The target is (2E,6E)-farnesyl diphosphate synthase from Boreoeutheria.

Target sequence: MYLAGIEGEKEHTNAKKILLEIGELFQTQDDYLDLFGDPSVTGKIGTDIHDSKCSWLVIQYLQRTSPEQRHILQENYGQKEAEKVARVKTLYEELNLQAMFTQYEEDCYSHLLSLIEQCSSPLPPAIFLRLAR

Starting minibinder sequence: GSEEEEEEEEEEEREERLRRYEALLKFLERQMERFDKIEKLLIKLEDGSSEDTSEILKPARKIVKAHMKVNGELKELLKEKLKALQ

Predicted structure:
């Protein structure tokens, strides 16, 4: 619609941001299930949760682990042996990953709600526009 | 090990699995609440949007709904496993 060209482009761009943020939130949650889920639960319904892509949460995991810790996780994750399950649990506790994921999920969710509210209002949130980050 | 030691180890494994499943169930329940709110907000936003904008938002809403269905199925499977452990 030409009459609302500049405003239409802004709304269209904001809608694309919402779509992308929803995708990011879901990828992050899929990565959570891949890291902390139980393969007997996630695998039974035939859901392909293991198709991980680079997301913020996976990047945080990779940035906080050494190559040795990543190797430990790869060798022990999703296996039945109690020793291997315990090894993964110990690594998760050392990295505080569940608390970090919980905080990141909260931040992503809050950001998504803010984007939706911004698109529903003609005025941008003053706090969002004025804060230094 | 003795039968008593094996029985104690099996009970510890059962209780650890119970805690893990309960934590995962709480996670899925939290996600379902969030997805439901997002879906409702997207419906309202679509109502107030131009046709071009709605064409972007509809796939987003459908993706949210599909994810809710998958999480609901996982939640029900997890409830069955919890019941079997108790």
């Amino acid at each position: 619609m030409y009459l609302a060209g500049i405003e239409g482009e802004k709304e269209h761009t904001n809608a694309k941001k919402i779509l992308l943020e929803i995708g990011e939130l879901f990828q992050t949650q899929d990565d959570y299930l891949d890291l902390f889920g139980d393969p007997s639960v996630t695998g039974k319904i035939g859901t392909d949760i293991h198709d991980s892509k680079c997301s913020w949460l996976v990047i945080q995991y990779l940035q906080r682990t050494s190559p040795e810790q990543r190797h430990i996780l790869q060798e022990n994750y999703g296996q039945k042996e109690a020793e291997k399950v315990a090894r993964v649990k110990t690594l998760y506790e050392e990295l505080n990953l569940q608390a970090m994921f919980t905080q990141y999920e909260e931040d992503c969710y809050s950001h998504l709600l803010s984007l939706i509210e911004q698109c529903s209002s003609p005025l941008p949130p003053a706090i969002f526009l004025r804060l230094a980050r | 090990g003795s039968e008593e030691e094996e029985e104690e180890e099996e009970e510890e494994e059962r209780e650890e699995r119970l805690r893990r499943y309960e934590a995962l169930l709480k996670f899925l329940e939290r996600q379902m609440e969030r997805f439901d709110k997002i879906e409702k907000l997207l419906i309202k936003l679509e109502d107030g949007s131009s046709e071009d904008t709605s064409e972007i938002l509809k796939p987003a809403r459908k993706i949210v709904k599909a994810h809710m269905k998958v999480n609901g199925e996982l939640k029900e499977l997890l409830k069955e496993k919890l019941k079997a452990l108790q």

All structures and effects described here come from computation, and none has been measured experimentally.

The first round introduces p.Leu24Glu/p.Phe27Leu into the starting design, and the modelled interaction gets weaker. Phe27, on the binder's first helix, originally lies against target Gln29, Tyr32 and Leu33, whereas the smaller leucine only grazes the target. Binder Glu24 gains a hydrogen bond to the backbone of target Asp38, which may not make up for the lost aromatic surface. The starting design remains the template, the best design so far, on which the next substitutions are made.

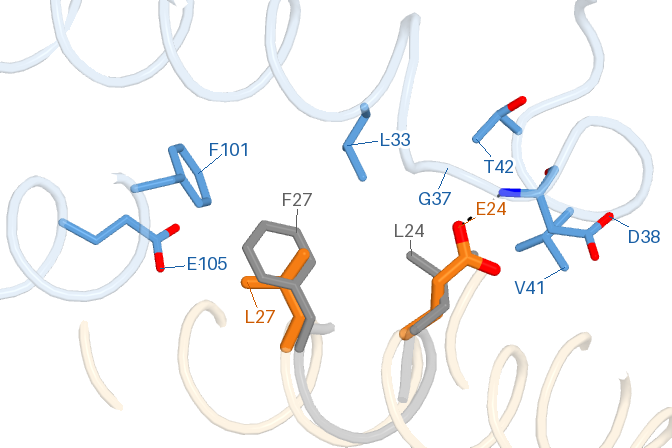
Binder p.Leu24Glu/p.Phe27Leu near target Leu33, Gly37, Asp38 and Phe101, with old side chains gray, new ones orange and target residues blue. Here and below, any dashes link polar atoms that lie close in one sampled model; a bond that most other predictions lack is treated as absent in the text.

With p.Glu13Asp, the modelled interaction is essentially unchanged. Glu13, early in the binder's first helix, only brushes target Ala82, and the shorter aspartate has no lasting contact, so little seems to be at stake here. The substitution is not kept.

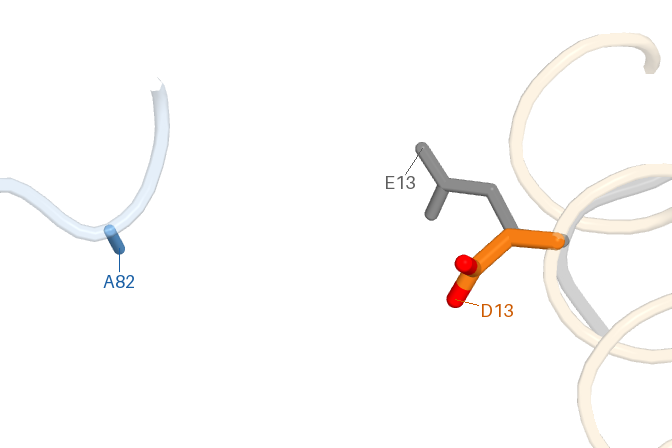
Binder p.Glu13Asp beside target Ala82.

The next round, p.Leu74Ile, leaves the modelled interaction about as strong as before. On the binder's second helix, Leu74 touches target Val41 and Ile45, while its isomer reaches only Ile45. Binder Tyr21 picks up Val41, perhaps compensating, and the template stays the same.

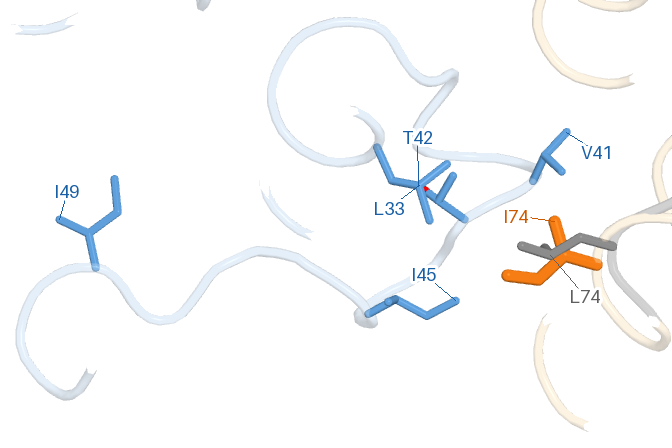
Binder p.Leu74Ile with target Val41, Thr42 and Ile45.

After p.Asp52Arg, the modelled interaction gets stronger. Asp52, at the start of the binder's second helix, hardly reaches target His12. Arginine rests against that histidine and forms a salt bridge with target Glu9. Replacing a short acid with a long basic side chain plausibly suits this acidic stretch of target helix, and the variant becomes the template.

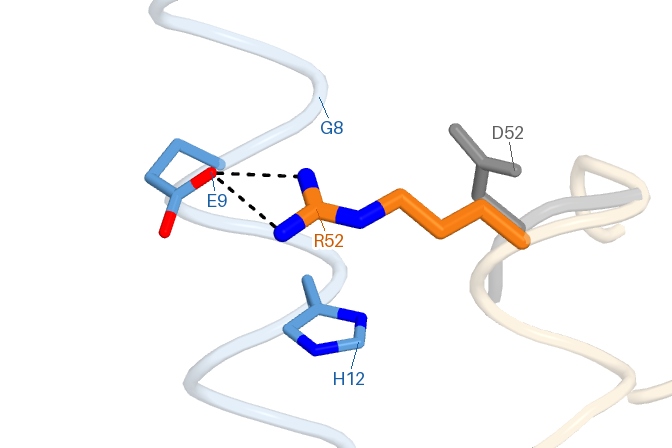
Binder p.Asp52Arg with target Gly8, Glu9 and His12.

The combination p.Ile38Thr/p.Val70Ile/p.Leu74Tyr makes no appreciable difference to the modelled interaction. In the binder's first helix, Thr38 keeps only a faint version of isoleucine's contact with target Tyr109 and Leu112, and in the second, position 70 loses target Ile45. Binder Tyr74, however, extends from target Val41 to Leu33 and Thr42. Losses and gains may cancel, and none of the substitutions is retained.

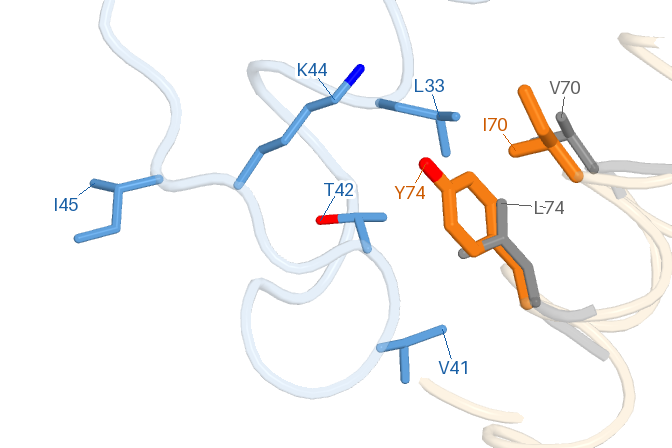
Binder p.Val70Ile/p.Leu74Tyr with target Leu33, Val41, Thr42 and Ile45.

For p.Arg34Tyr/p.Leu57Glu, the modelled interaction becomes much weaker, and the binder can no longer be placed reliably. In the template, binder Arg34 forms salt bridges with target Glu105 and Glu106 and leans on Tyr109, while binder Leu57 covers target Ala15. Tyrosine cannot supply the positive charge, and glutamate puts a charge at a nonpolar contact. Either could be responsible, and both are discarded.

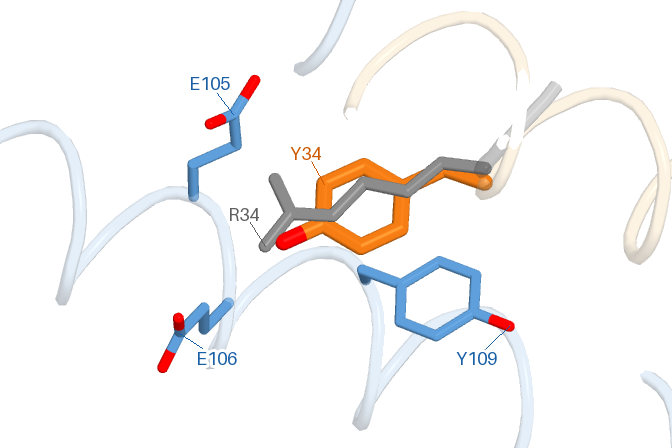
Binder p.Arg34Tyr with target Glu105, Glu106 and Tyr109.

Shortening one side chain with p.Ile56Val neither strengthens nor weakens the modelled interaction. On the binder's second helix, valine gives up target His12 but preserves isoleucine's contacts with Ala15, Lys16 and Leu19. A smaller branched hydrophobic residue appears sufficient, although the template keeps Ile56.

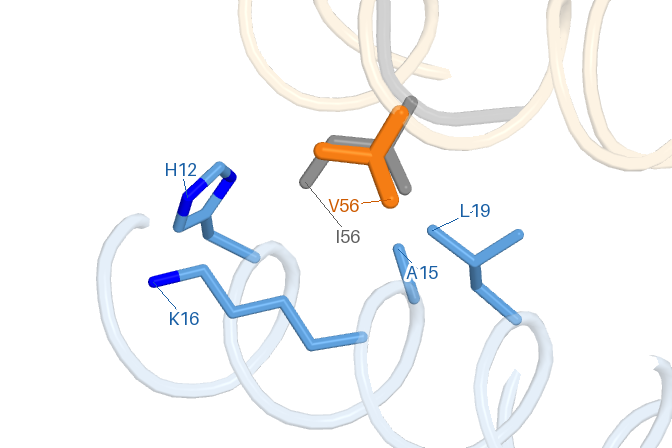
Binder p.Ile56Val with target His12, Ala15, Lys16 and Leu19.

A weaker modelled interaction follows p.Leu24Phe/p.Phe35Leu, both in the binder's first helix. Phe24 trades leucine's contact with target Gly37 for Leu33, Asp38, Val41 and Thr42. Binder position 35, which spanned target Leu25, Phe26 and Gln29, now meets only Phe26. Losing that ring may cost more than the new one provides, though the effects are not separated. The pair is dropped.

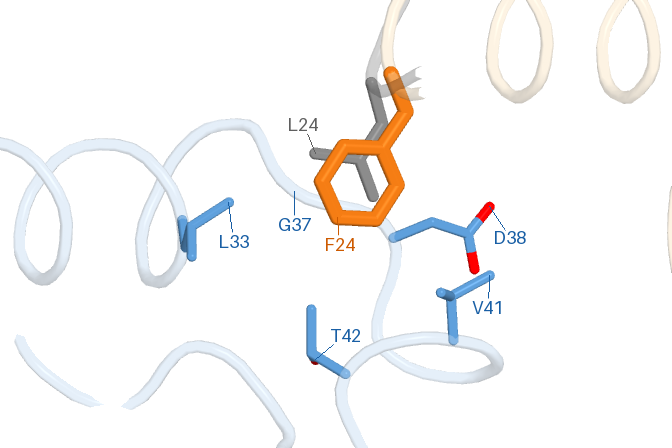
Binder p.Leu24Phe with target Leu33, Gly37, Asp38, Val41 and Thr42.

The round with p.Leu24Ser/p.Ile56Asn/p.Lys81Arg weakens the modelled interaction. Binder Ser24 only skims the surface around target Gly37. Asn56 exchanges isoleucine's broad contact with the target helix for a hydrogen bond to His12, which binder Arg52 no longer lies against. Binder Arg81 hydrogen-bonds to target Ser40 but comes close to the like charge of Lys44. Reduced nonpolar contact and repulsion could both contribute, and the template is unchanged.

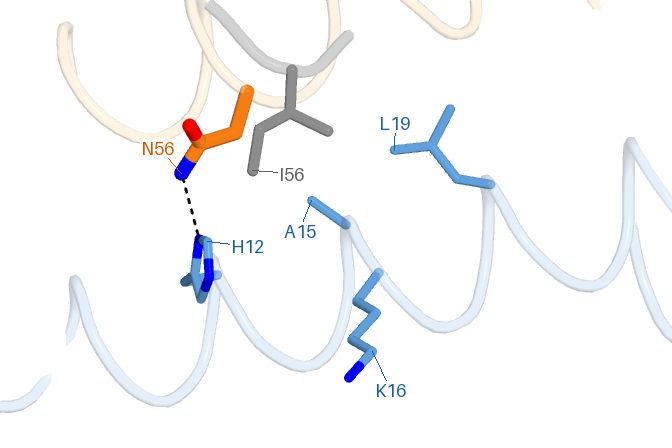
Binder p.Ile56Asn with target His12, Ala15, Lys16 and Leu19.

With p.Met32Val/p.Leu77Thr, the modelled interaction grows stronger, and both substitutions enter the template. The contacts do not explain the gain. Position 32, in the binder's first helix, has no persistent target partner before or after, and position 77, in the second, touches target Val41 as either leucine or threonine.

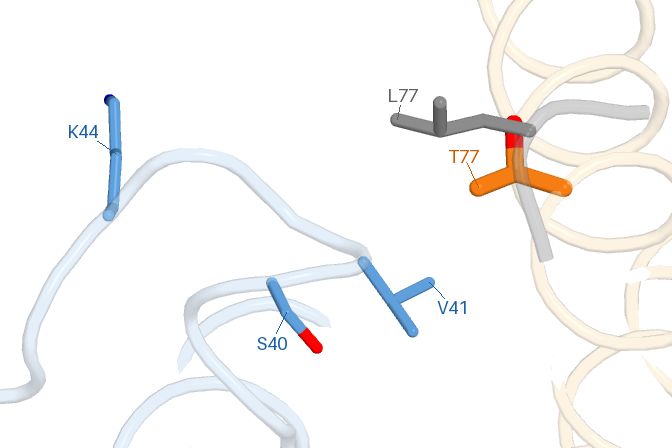
Binder p.Leu77Thr with target Ser40, Val41 and Lys44.

Placing p.Asn71Tyr/p.Leu74Tyr on the binder's second helix leaves the modelled interaction level with the template's. Tyr71 replaces a hydrogen bond to target Gln29 with packing against Gln29 and Leu33, and Tyr74 again adds target Leu33 and Thr42 to Val41. Binder Tyr21 loses its hydrogen bond to target Ser40. The added aromatic contact may merely offset the lost polar bonds, and the pair is not adopted.

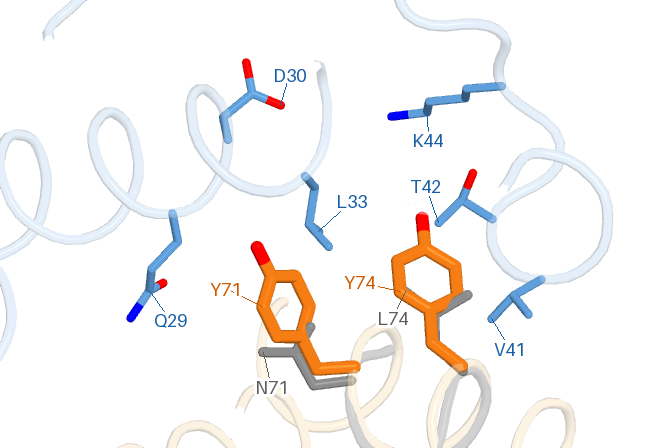
Binder p.Asn71Tyr/p.Leu74Tyr with target Gln29, Leu33, Val41 and Thr42.

The modelled interaction is stronger with p.Gln31Arg/p.Leu57Tyr/p.His67Arg. Binder Gln31 had a hydrogen bond to target Glu105; arginine instead bonds to Gln29 and forms a salt bridge with Asp30. From the binder's other helix, Arg67 also pairs with target Asp30 while keeping histidine's contact with Phe26. Binder Tyr57 widens the contact at target Ala15 to include Ile18 and Leu19. Charge complementarity and broader hydrophobic cover are both plausible causes, and all three substitutions are carried forward without individual credit.

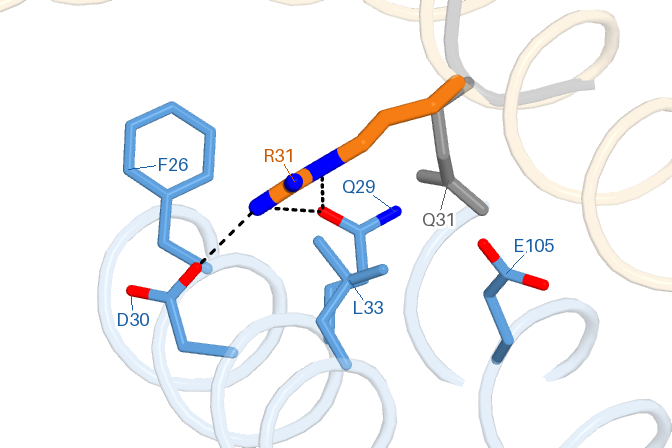
Binder p.Gln31Arg with target Phe26, Gln29, Asp30 and Glu105.

On its own, p.Phe35Trp makes the modelled interaction weaker. In this template, binder Phe35 touches target Phe26. Tryptophan also reaches Ile22, Leu25, Tyr109 and Leu112, and hydrogen-bonds to Tyr109. Along the same binder helix, however, Tyr21, Leu24 and Phe27 lose their contacts with target Asp38, Gly37 and Gln29, respectively. The bulkier ring may shift the helix, gaining locally at its neighbours' expense. Phe35 stays.

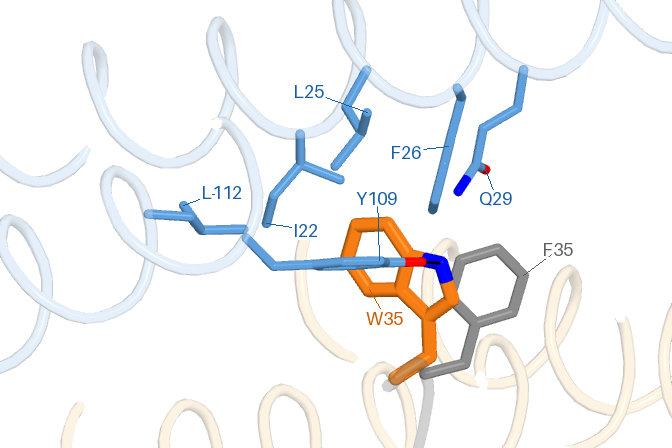
Binder p.Phe35Trp with target Ile22, Leu25, Phe26, Tyr109 and Leu112.

Introducing p.Ala60Lys/p.Leu74Tyr strengthens the modelled interaction, and the pair joins the template. On the binder's second helix, Ala60 reaches only target Leu19, while lysine also meets Ile22, probably through the hydrocarbon part of its chain. Binder Tyr74 touches target Val41 and Thr42 as leucine did here, and binder Lys81 gains a hydrogen bond to target Ser40. Earlier variants containing Tyr74 were neutral, which hints at a role for Lys60 without isolating it.

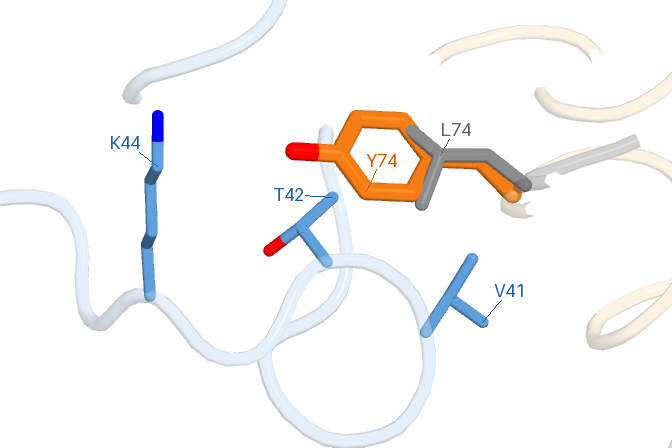
Binder p.Leu74Tyr with target Val41, Thr42 and Lys44.

Under p.Leu24Tyr/p.Lys40Arg/p.Ile56Val, the modelled interaction weakens. Binder Tyr24 spreads from target Gly37 onto Leu33, Asp38 and Val41, but nearby binder Phe27 loses target Gln29 and Tyr32. Binder position 40 has no regular partner either way, and Val56 touches target Leu19 in place of His12. Since Val56 was tolerated alone in an earlier template, crowding by Tyr24 is a reasonable suspicion. The variant is set aside.

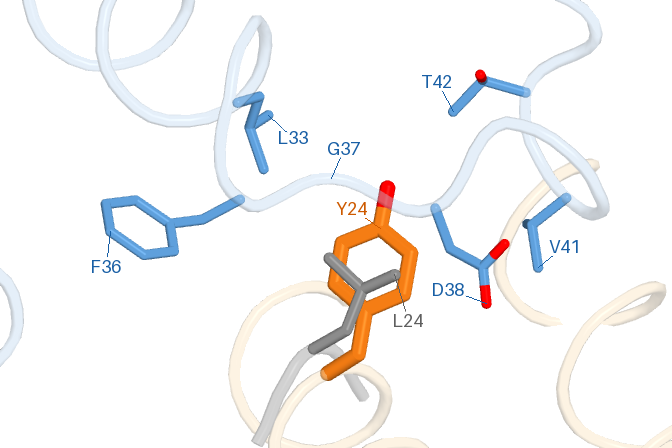
Binder p.Leu24Tyr with target Leu33, Gly37, Asp38 and Val41.

The pair p.Ile38Tyr/p.Lys60Thr yields a weaker modelled interaction. Binder Tyr38 keeps target Tyr109 and Leu112 but exchanges Ile22 for Leu25, and the shorter Thr60 retains target Leu19 while also losing Ile22. Farther away, binder Arg52 loses its salt bridge with target Glu9. Uncovering Ile22 from both binder helices may account for part of the decline, and neither substitution is kept.

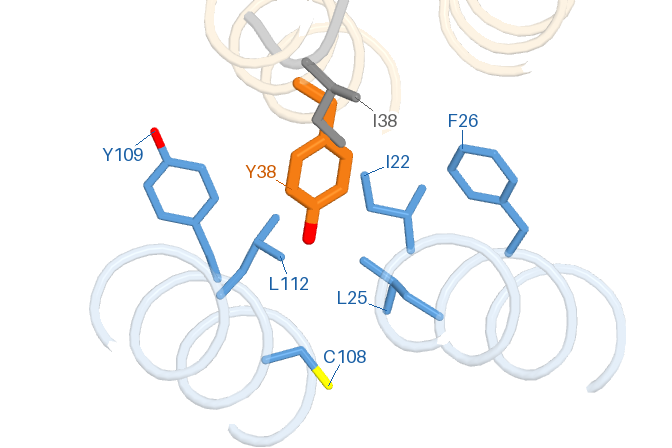
Binder p.Ile38Tyr with target Ile22, Leu25, Tyr109 and Leu112.

With p.Phe27Tyr/p.Ile38Ser/p.Lys81Ser, the modelled interaction is far weaker and no dependable binding arrangement emerges, so only the template's contacts can guide interpretation. Binder Phe27 sits among target Gln29, Tyr32, Leu33 and Phe101, where an added hydroxyl might fit poorly. The serines remove the nonpolar bulk of binder Ile38 against target Ile22, Tyr109 and Leu112, and the reach of binder Lys81 toward target Ser40 and Val41. The template stands.

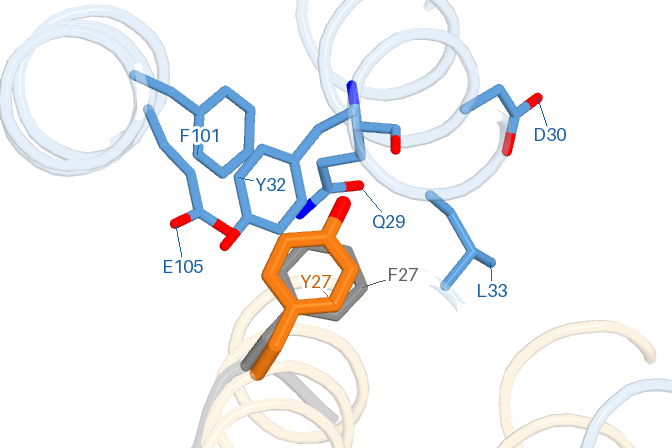
Binder p.Phe27Tyr, laid onto the earlier design's pose, with target Gln29, Tyr32, Leu33 and Phe101.

Much weaker modelled interaction results from p.Leu24Ala/p.Leu41Phe/p.Thr77Val, with the binder's position left uncertain. In the template, binder Leu24 meets target Gly37, Leu41 meets target Ile116, and Thr77 lightly brushes target Ser40 and Val41. Alanine might leave a gap and phenylalanine might crowd the target helix, but neither idea can be checked without a credible structure. These substitutions are rejected.

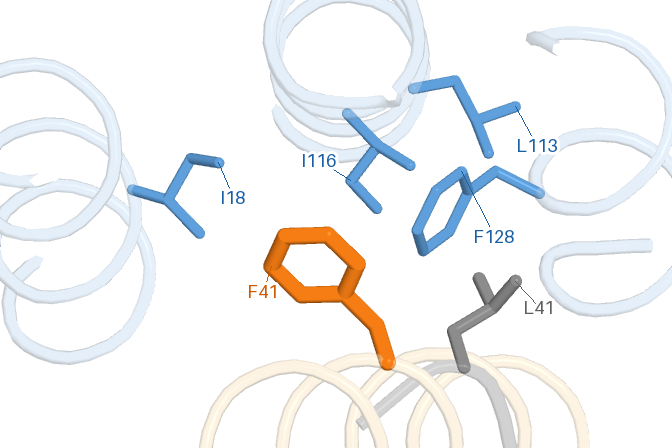
Binder p.Leu41Phe with target Ile18, Leu113, Ile116 and Phe128.

The best design overall therefore carries p.Gln31Arg/p.Met32Val/p.Asp52Arg/p.Leu57Tyr/p.Ala60Lys/p.His67Arg/p.Leu74Tyr/p.Leu77Thr. Its modelled interaction is much stronger than that of the starting design, and its interface is predicted with confidence.

Final minibinder sequence: GSEEEEEEEEEEEREERLRRYEALLKFLERRVERFDKIEKLLIKLEDGSSERTSEIYKPKRKIVKARMKVNGEYKETLKEKLKALQ

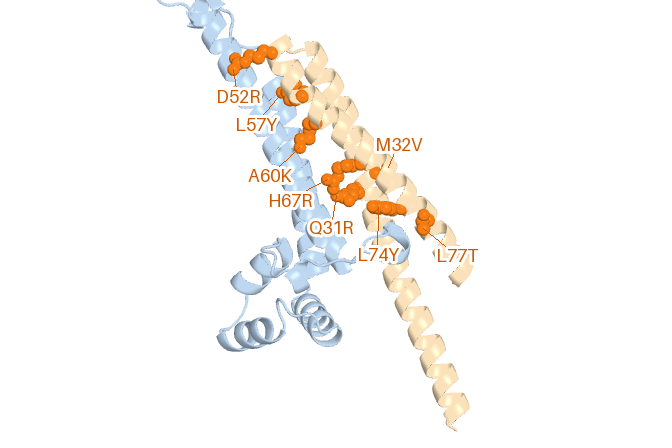
The whole final complex, with the target pale blue, the binder pale orange and side chains that differ from the start as orange spheres.

Against this target, the predictions favor a hydrophobic core bordered by long basic side chains. On the binder's first helix, they favor phenylalanine at 27 against target Tyr32, Leu33 and Phe101, phenylalanine at 35 against Phe26, and aliphatic residues at 38, 41, 42 and 45 over target Ile18, Ile22, Leu112 and Ile116. On the second, they favor isoleucine or valine at 56, with Tyr57 and Lys60 covering target Ala15, Ile18, Leu19 and Ile22. Binder Tyr74 and Lys81 hold the target loop and short helix around Ser40 to Thr42, though tyrosine's own benefit is unresolved.

The preferred charge pattern sets binder arginines against the target's acids: 52 with Glu9, 31 and 67 with Asp30, and 30 and 34 with Glu105. Of the gains, only that from Arg52 is isolated by a single substitution.

The predictions disfavor tryptophan at binder position 35, despite its wider contacts. With less certainty, because the substitutions came in groups, they also disfavor replacing binder Leu24, Phe27 or Arg34, shrinking Phe35 or Lys60, enlarging Ile38 or Leu41, and placing serine at 38, asparagine at 56 or glutamate at 57. Extra bulk appears most useful where it covers more of the target while leaving the neighbouring anchors in place.